Side-chain recognition between a minibinder and a HAD family hydrolase

The starting design is a helical minibinder of 66 residues that sits against a largely helical surface of its target, a HAD family hydrolase from Chloroflexota. Every structure and binding outcome described here comes from computational prediction rather than measurement.

Target sequence: MDAIVFDWDGTLVDTLPAITRANATVLESYGLTFDPETYRAAYSPDWQEMYVRLGIDRSRMAEAGERWLAAYAVEMDGARPMLRAGEALERLAGAGLAMGLVTAGDRSVVEEQLVSTGLGRYLPVRVCAGDLPVMKPHPAPLRKALAELGLAAVPERTAYVGDAQDDMRMARAVGARGVGIVSMLGTREDLLAAGASDVVNSVADWVDGFLAAR

Starting binder sequence: MMSFEEVFEYLKRRFGPNSAFRKFRNRMFMKPVFDYFLGGAETDEEFEEALRLLVRLFERVLKRNE

Backbone model:
Amino acid sequence: MDAIVFDWDGTLVDTLPAITRANATVLESYGLTFDPETYRAAYSPDWQEMYVRLGIDRSRMAEAGERWLAAYAVEMDGARPMLRAGEALERLAGAGLAMGLVTAGDRSVVEEQLVSTGLGRYLPVRVCAGDLPVMKPHPAPLRKALAELGLAAVPERTAYVGDAQDDMRMARAVGARGVGIVSMLGTREDLLAAGASDVVNSVADWVDGFLAAR
Amino acid sequence: MMSFEEVFEYLKRRFGPNSAFRKFRNRMFMKPVFDYFLGGAETDEEFEEALRLLVRLFERVLKRNE
């Protein structure tokens, strides 16, 4: 294994709390408390019915939706590294592994987040949305990253680490090793079915095992 | 009903010049918005009503943050 290529959102940076924190913000603005058990029991694919079940008056749904979208926009500004992500990347760099980023994220946003999280120093090769006319699960984004890493001829010497089924499908299409991170976007079963070779709970956990086995 | 990609392109055309919309140009950030507001719609009428609501909400939220 000569290189590790990462997804960004849900893999190196924590974007799941943005949705959850937005819901908590809305409930609190109506004098209600966010409780994971109550939220799970009230869940509905119809967000207005979910909010009615959680105690928001049906007449206020336009206001609640506005509050959610505003809160979600604010929470996107607070991108944070996943727990121990910086440590993991530092250990991979110290082990001499080449590293890159393939993300569906907009370049200007991802570049800002690379600065604010401090992870950019580890990720010199970056393929973002708009760099190519195609996106995941198409193999081209990962092939571009491999070419920039000097590994286009030996994709099997690269692991791609991501949290979605499309990440695993892209890695398989390229011939790279797919490492799946369990998230709200993909369960262990979903990631394995899409072609993951390993499924773990975090980048840090995978790096711990990967480096221990070297 | 419009697909996520059709809605995404529509919202980018309508709100793209607004600097506060910049982060929503990312599919990973817009997909949760689509799923949240439009994912529960079962008929074309429900979808159209939900989309009109979403557009109004963007208008208000982006105006405040510009």
């Amino acid at each position: 294994m000569d290189a590790i290529v990462f997804d960004w959102d849900g893999t190196l940076v924590d974007t799941l709390p943005a949705i959850t924190r937005a819901n908590a913000t809305v409930l609190e603005s109506y004098g209600l408390t966010f409780d994971p058990e109550t939220y799970r029991a009230a869940y509905s694919p119809d967000w207005q019915e979910m909010y009615v079940r959680l105690g928001i008056d049906r007449s206020r749904m336009a206001e609640a939706g506005e509050r959610w979208l505003a809160a979600y926009a604010v929470e996107m500004d607070g991108a944070r590294p996943m727990l121990r992500a910086g440590e993991a990347l530092e250990r991979l760099a110290g082990a001499g592994l080449a590293m890159g980023l393939v993300t569906a994220g907009d370049r200007s946003v991802v570049e800002e987040q690379l600065v604010s999280t401090g992870l950019g120093r580890y990720l010199p090769v970056r393929v973002c949305a708009g760099d190519l006319p195609v996106m995941k699960p198409h193999p081209a984004p990962l092939r571009k990253a491999l070419a920039e890493l000097g590994l286009a001829a030996v994709p099997e010497r690269t692991a791609y680490v991501g949290d979605a089924q499309d990440d695993m499908r892209m890695a398989r299409a390229v011939g790279a090793r797919g490492v799946g991170i369990v998230s709200m976007l993909g369960t262990r079963e979903d990631l394995l079915a899409a072609g993951a070779s390993d499924v773990v709970n975090s980048v840090a956990d995978w790096v711990d095992g990967f480096l221990a086995a070297r | 009903m419009m697909s996520f990609e059709e809605v995404f392109e529509y919202l980018k055309r309508r709100f793209g010049p607004n600097s506060a919309f910049r982060k929503f140009r990312n599919r990973m950030f817009m997909k949760p918005v689509f799923d949240y507001f439009l994912g529960g719609a079962e008929t074309d009428e429900e979808f159209e009503e939900a989309l009109r609501l979403l557009v109004r909400l963007f208008e208000r939220v982006l105006k405040r943050n510009e």

The binder's third helix lays Pro32, Val33, Tyr36 and Phe37 across a hydrophobic patch formed by the target's Ile19, Trp47, Trp68, Leu69 and Tyr72. On one side, the second helix brings Lys23 and Phe24 against target Met76. On the other, the fourth helix covers target Ala62, Gly65 and Leu69 with nonpolar side chains, while its Arg60 and Arg64 form salt bridges with target Glu66. Each trial alters the current lead, meaning the best design up to that point.

The first trial makes the substitution F29H, and the predicted effect is strongly positive. In the binder's third helix, Phe29 rests against target Thr15 and Met76, with a backbone hydrogen bond to target Tyr72. Histidine gives up Thr15, keeps the other contacts and adds a hydrogen bond to target Asp9. A ring that can donate a hydrogen bond probably suits the neighborhood of a carboxylate better than a purely hydrocarbon one. The variant becomes the current lead.

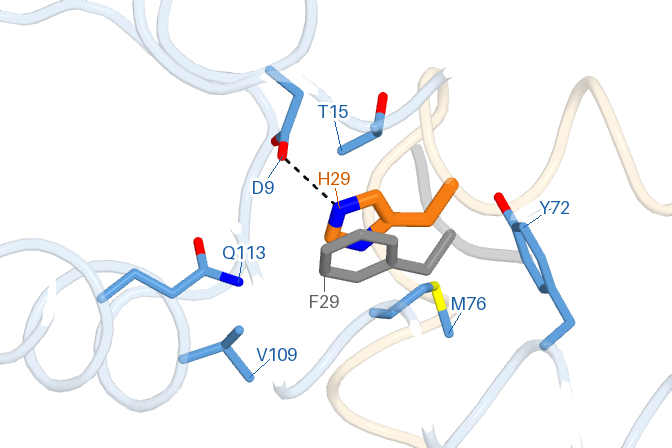
F29H is shown with the old side chain in gray, the new one in orange and target residues, including Asp9, Thr15, Tyr72 and Met76, in blue. These views use one predicted model apiece and draw its polar contacts as dashes; only those that persist from model to model count as bonds in the text.

With L57I, the design is a better predicted binder. Leu57, in the binder's fourth helix, lies over target Gly65 and Glu66, and isoleucine retains both while also reaching target Leu69. As the two side chains are isomers, the advantage seems to lie in shape, with branching nearer the backbone giving a closer fit. The substitution is carried forward.

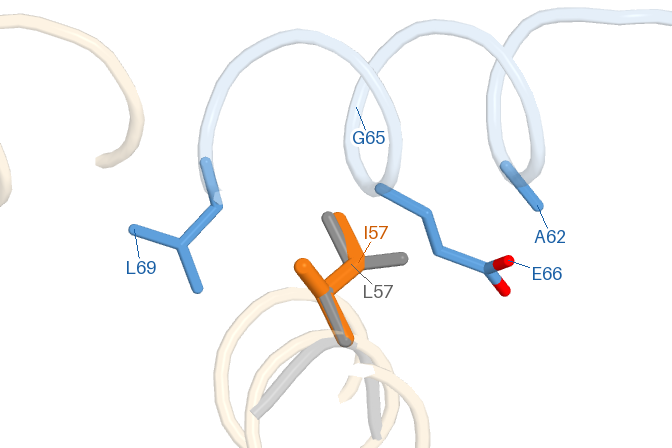
L57I is seen beside target Gly65, Glu66 and Leu69, with the old binder superimposed on the new pose.

N26Y is predicted to be very harmful. Asn26 lies in the loop between the binder's second and third helices and hydrogen-bonds to target Ser108. With tyrosine there, the binder cannot be placed reliably on the target, so its new contacts are unknown. The large ring may be unable to reproduce the short polar link, and the current lead stands.

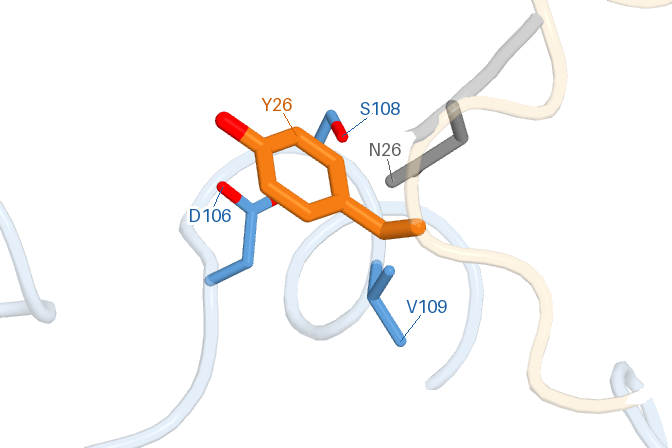
N26Y is overlaid on the earlier design's pose, near target Asp106, Ser108 and Val109.

At the same position, N26L gives a much poorer predicted binder, again without a dependable binding arrangement. Leucine is close to asparagine in size, but its side chain cannot hydrogen-bond to target Ser108. Bulk alone is therefore unlikely to explain both results, and the loop more probably relies on the polarity or backbone preferences of asparagine. The binder keeps Asn26.

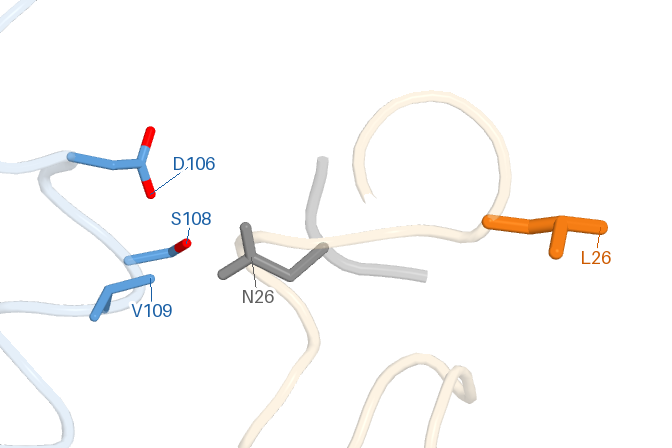
N26L is placed in the earlier design's pose alongside target Asp106, Ser108 and Val109.

For K23T/Y36L/R60P, the predicted effect is strongly negative. In the current lead, binder Lys23 and Arg60 form salt bridges with target Asp77 and Glu66, respectively. Binder Tyr36 leans on target Trp47 and Trp68 and hydrogen-bonds to target Asn23 and Tyr51. The variant finds no convincing position and is dropped. Lost charges, a lost aromatic ring and a proline within a helix could all contribute, but their effects cannot be separated.

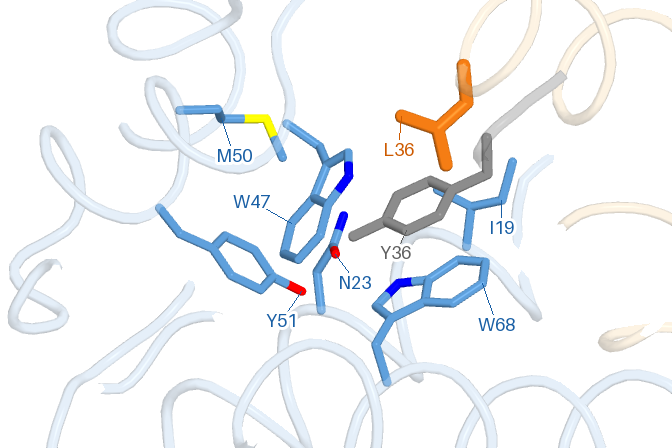
Y36L appears among target Asn23, Trp47, Tyr51 and Trp68.

The combination F24H/N26Y/F37N is a far poorer predicted binder. Binder Phe24 ordinarily covers target Leu69, Tyr72, Ala73 and Met76, and binder Phe37 covers target Trp47, Gly65 and Trp68. Polar replacements would be expected to suit these surfaces badly, and the variant's placement is uncertain. However, N26Y is already very damaging in prediction by itself, so the trial says little about the other two substitutions. None is retained.

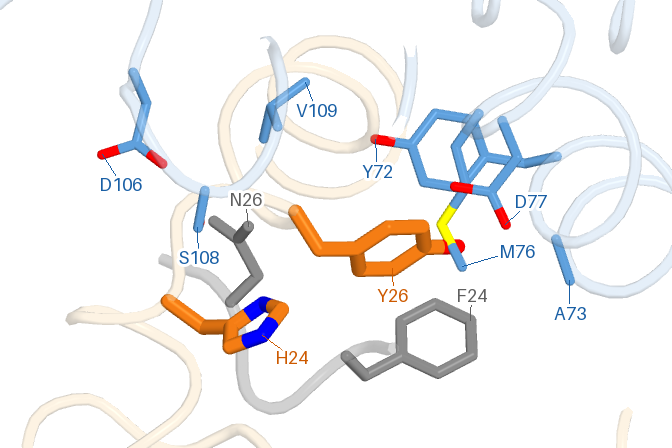
F24H and N26Y are mapped onto the earlier design's pose, with target Tyr72, Met76, Asp106 and Ser108 among the residues drawn.

F58M is predicted to be harmless, though it brings no advantage. Methionine touches target Leu69 from the binder's fourth helix, as phenylalanine does, which suggests that either nonpolar side chain can serve. Elsewhere, binder Arg22 gains a salt bridge to target Asp106 and a hydrogen bond to target Ser108, while the second helix loses some packing on target Ala73 and Asp77. The current lead keeps Phe58.

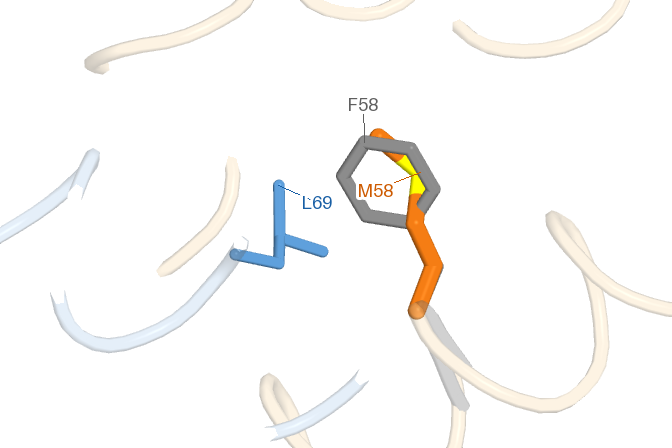
F58M is drawn next to target Leu69, with the old binder aligned to the new pose.

The predicted effect of F37Y/L53V/R64P is large and negative. These substitutions add a hydroxyl to the ring lying against target Trp47 and Trp68, shorten the side chain that meets target Ala62, and replace a salt-bridge partner of target Glu66 with proline. Any of them might disturb the fit, but no trustworthy complex emerges to show how. The variant is set aside.

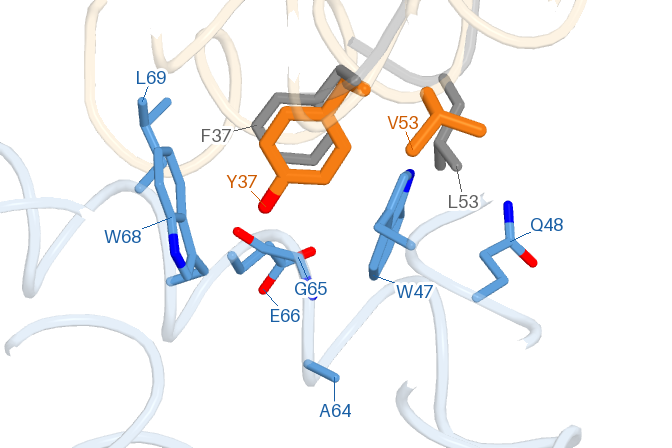
F37Y and L53V are superimposed on the earlier design's pose near target Trp47, Gly65, Trp68 and Leu69.

M28W leaves predicted binding about the same. In the current lead, Met28 of the third helix touches target Asp106. Tryptophan instead spreads over target Asp9, Gly10, Thr15 and Ser183 through Leu185, and hydrogen-bonds to Thr15. Further polar contacts appear nearby, while binder Tyr36 loses its hydrogen bond to target Asn23. The contacts do not explain why so much added surface brings no benefit, and the substitution is not adopted.

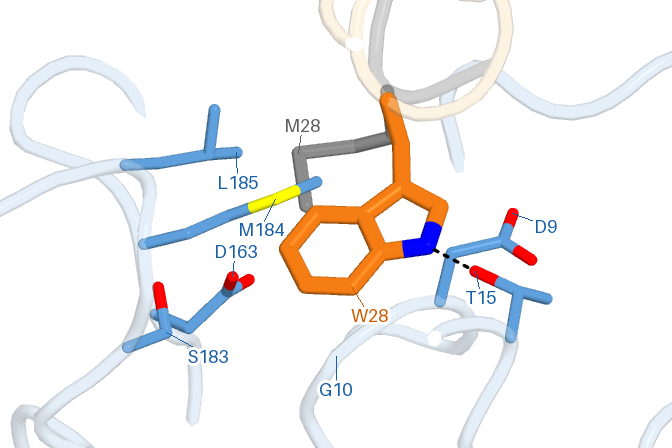
M28W is shown with target Asp9, Thr15, Met184 and Leu185, the old binder having been fitted onto the new pose.

Together, F24S/L53Q/R60A are predicted to be highly harmful. Serine removes the ring that spans target Leu69, Tyr72, Ala73 and Met76. Glutamine puts a polar group where leucine meets target Ala62, and alanine cannot pair with target Glu66. The binder has no well-defined seat on the target, possibly because both flanking helices lose contacts at once. The current lead is unchanged.

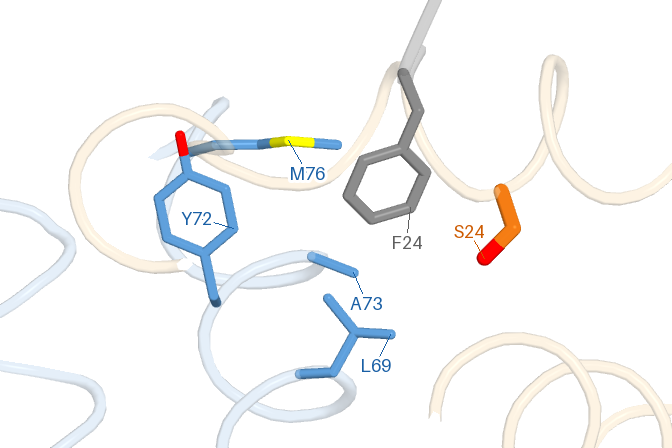
F24S is set into the earlier design's pose beside target Leu69, Tyr72, Ala73 and Met76.

The trial of F24W/M28N/Y36F yields a better predicted binder. Binder Trp24 presents a larger ring to the same target residues that Phe24 covers. Binder Asn28 only grazes target Tyr72, giving up the methionine's contact with target Asp106. Binder Phe36 stays against target Trp47 and Trp68 but lacks the tyrosine's hydrogen bonds. Meanwhile, binder Val33 reaches target Trp68, and binder Lys23 no longer rests on target Asp77. Improved nonpolar fit is a plausible explanation, although this trial alone credits no single substitution. All three enter the current lead.

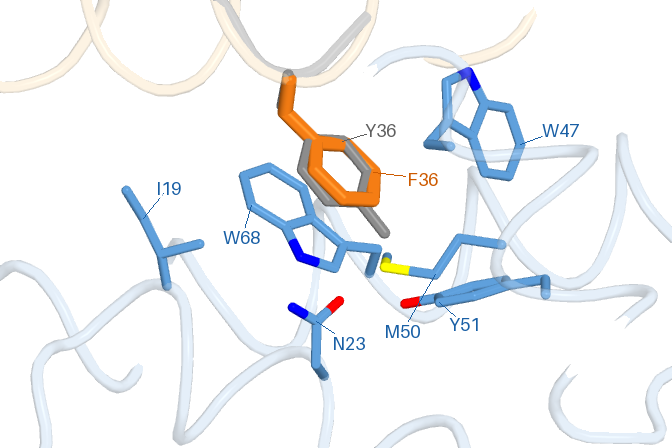
Y36F is surrounded by target Ile19, Asn23, Trp47, Tyr51 and Trp68.

I57F has a strongly negative predicted effect. Where binder Ile57 fits against target Gly65, Glu66 and Leu69, phenylalanine lies over Leu69 and Ala70. Its neighbors in the fourth helix also change, with Leu53 leaving target Ala62 and Val61 leaving target Glu66. The ring appears too bulky for a site that accepts leucine and prefers isoleucine, and the binder retains Ile57.

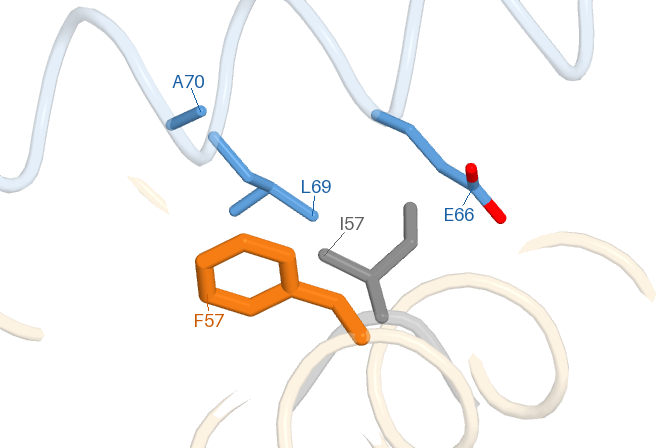
I57F is pictured with target Glu66, Leu69 and Ala70, the old binder overlaid on the new pose.

Introducing K23W makes the design a much poorer predicted binder. In the current lead, Lys23 lies along target Met76, whereas the tryptophan variant cannot be positioned with any certainty. A broad, rigid ring may not fit where a slender, flexible chain does, and it also removes a positive charge near target Asp77. Lysine stays.

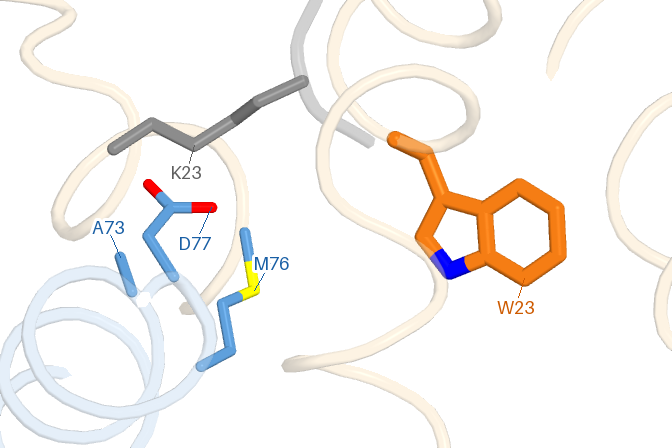
K23W is projected onto the earlier design's pose next to target Ala73, Met76 and Asp77.

The reversion F36Y is predicted to be very harmful. Binder Tyr36 keeps the contacts with target Trp47 and Trp68, regains its hydrogen bonds to target Asn23 and Tyr51, and touches target Ile19. At the same time, binder Pro32 loses Ile19 and binder His29 loses its backbone hydrogen bond to target Tyr72. Accommodating the hydroxyl seems to cost the third helix more than the new bonds return. Tyrosine is compatible with the earlier designs' poses, but this isolated comparison clearly favors phenylalanine in the current lead, which keeps it.

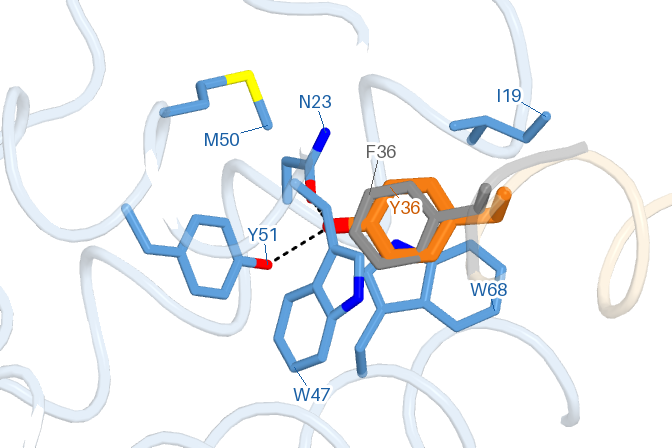
F36Y is viewed against target Ile19, Asn23, Trp47, Tyr51 and Trp68.

For F34Y, the predicted effect is neutral. Although this position belongs to the binder's third helix, neither ring makes a lasting contact with the target, which probably explains the indifference. A new hydrogen bond from binder Lys23 to the backbone of target Ala73 brings no evident gain, and the current lead remains as it is.

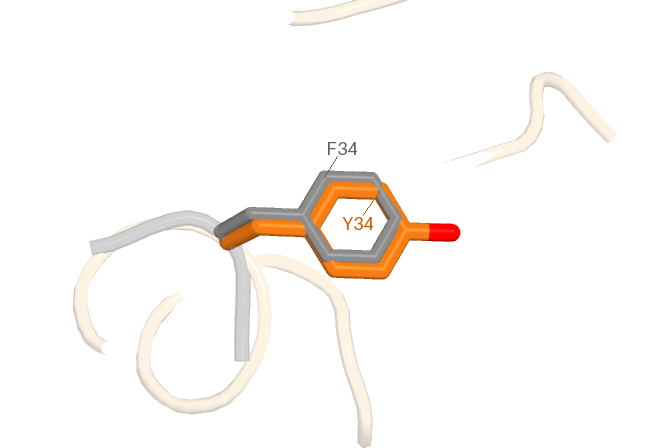
F34Y is shown alone, as no target residue is near enough to be drawn.

K23P produces a poorer predicted binder. Proline preserves the contact with target Met76 and adds target Tyr72. However, the adjacent binder Trp24 loses target Leu69, Tyr72 and Ala73, while binder Phe21 comes to touch Leu69 and Ala73. Proline restricts the backbone and lacks an amide hydrogen, so it may reshape the second helix at the tryptophan's expense. It is not carried forward.

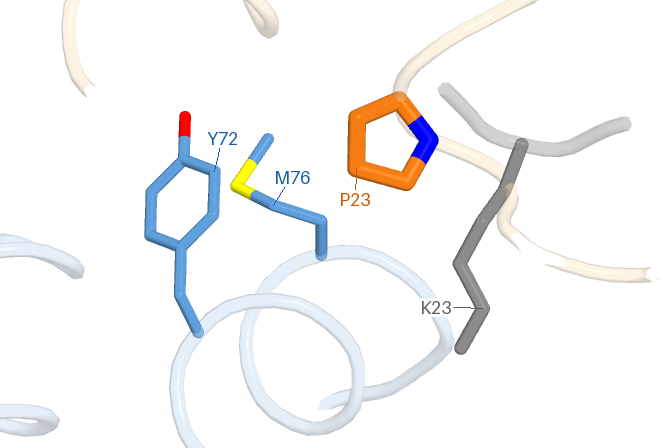
K23P appears beside target Tyr72 and Met76, with the old binder superimposed on the new pose.

With F36Y/F37I/G40K, the predicted effect is strongly negative. Binder Phe36 and Phe37 normally share target Trp47 and Trp68, and Gly40 in the following loop makes a backbone-to-backbone hydrogen bond with target Pro45. The variant has no reliable placement. Isoleucine may cover the tryptophans less well and lysine may alter the loop, but F36Y alone could account for the outcome. The combination is discarded.

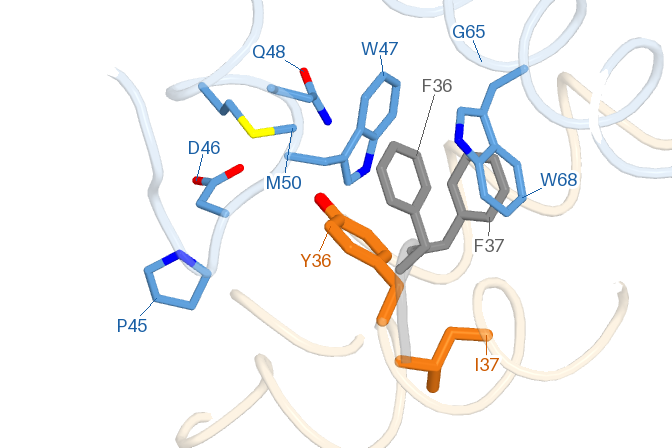
F36Y and F37I are overlaid on the earlier design's pose with target Pro45, Trp47, Gly65 and Trp68.

The best design overall carries F24W/M28N/F29H/Y36F/L57I. It is a far better predicted binder than the starting design, and its interface is modelled with confidence.

Final binder sequence: MMSFEEVFEYLKRRFGPNSAFRKWRNRNHMKPVFDFFLGGAETDEEFEEALRLLVRIFERVLKRNE

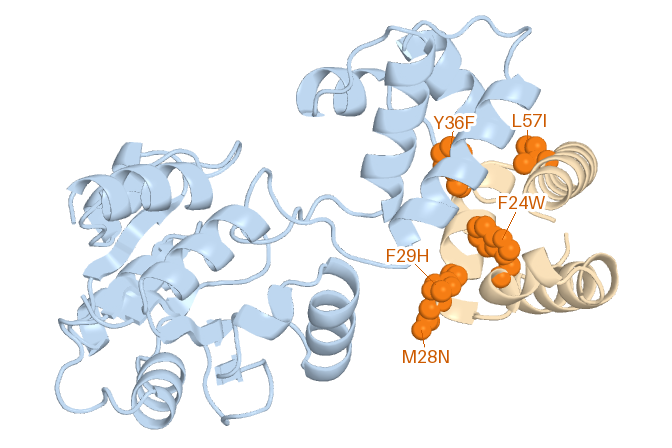
The whole final complex is shown with the target in pale blue, the binder in pale orange and the side chains that differ from the start as orange spheres.

Against this target, the predictions favor close nonpolar coverage of the surface running from Trp47 and Trp68 through Leu69 and Tyr72 to Met76. The binder supplies it with an aromatic ring at position 24, Pro32 and Val33 in the middle, and phenylalanines at 36 and 37. Its fourth helix does best with isoleucine at 57, supported by Leu53, Val61 and either phenylalanine or methionine at 58. Around this core, the predictions prefer histidine to phenylalanine at binder position 29, and favor asparagine at 26 and lysine at 23. The best design also keeps Gly40 against target Pro45, and Arg60 and Arg64 paired with target Glu66, although none of these is tested alone. Binder positions 28 and 34 appear more tolerant.

The predictions argue against a hydroxyl on the binder's ring at 36, a bulky aromatic at 23 or 57, proline at 23, and leucine or tyrosine at 26. They also disfavor combinations that strip rings from the core or place proline in the fourth helix. Extra contacts at one position are no guarantee of better predicted binding, particularly when neighboring residues lose their own.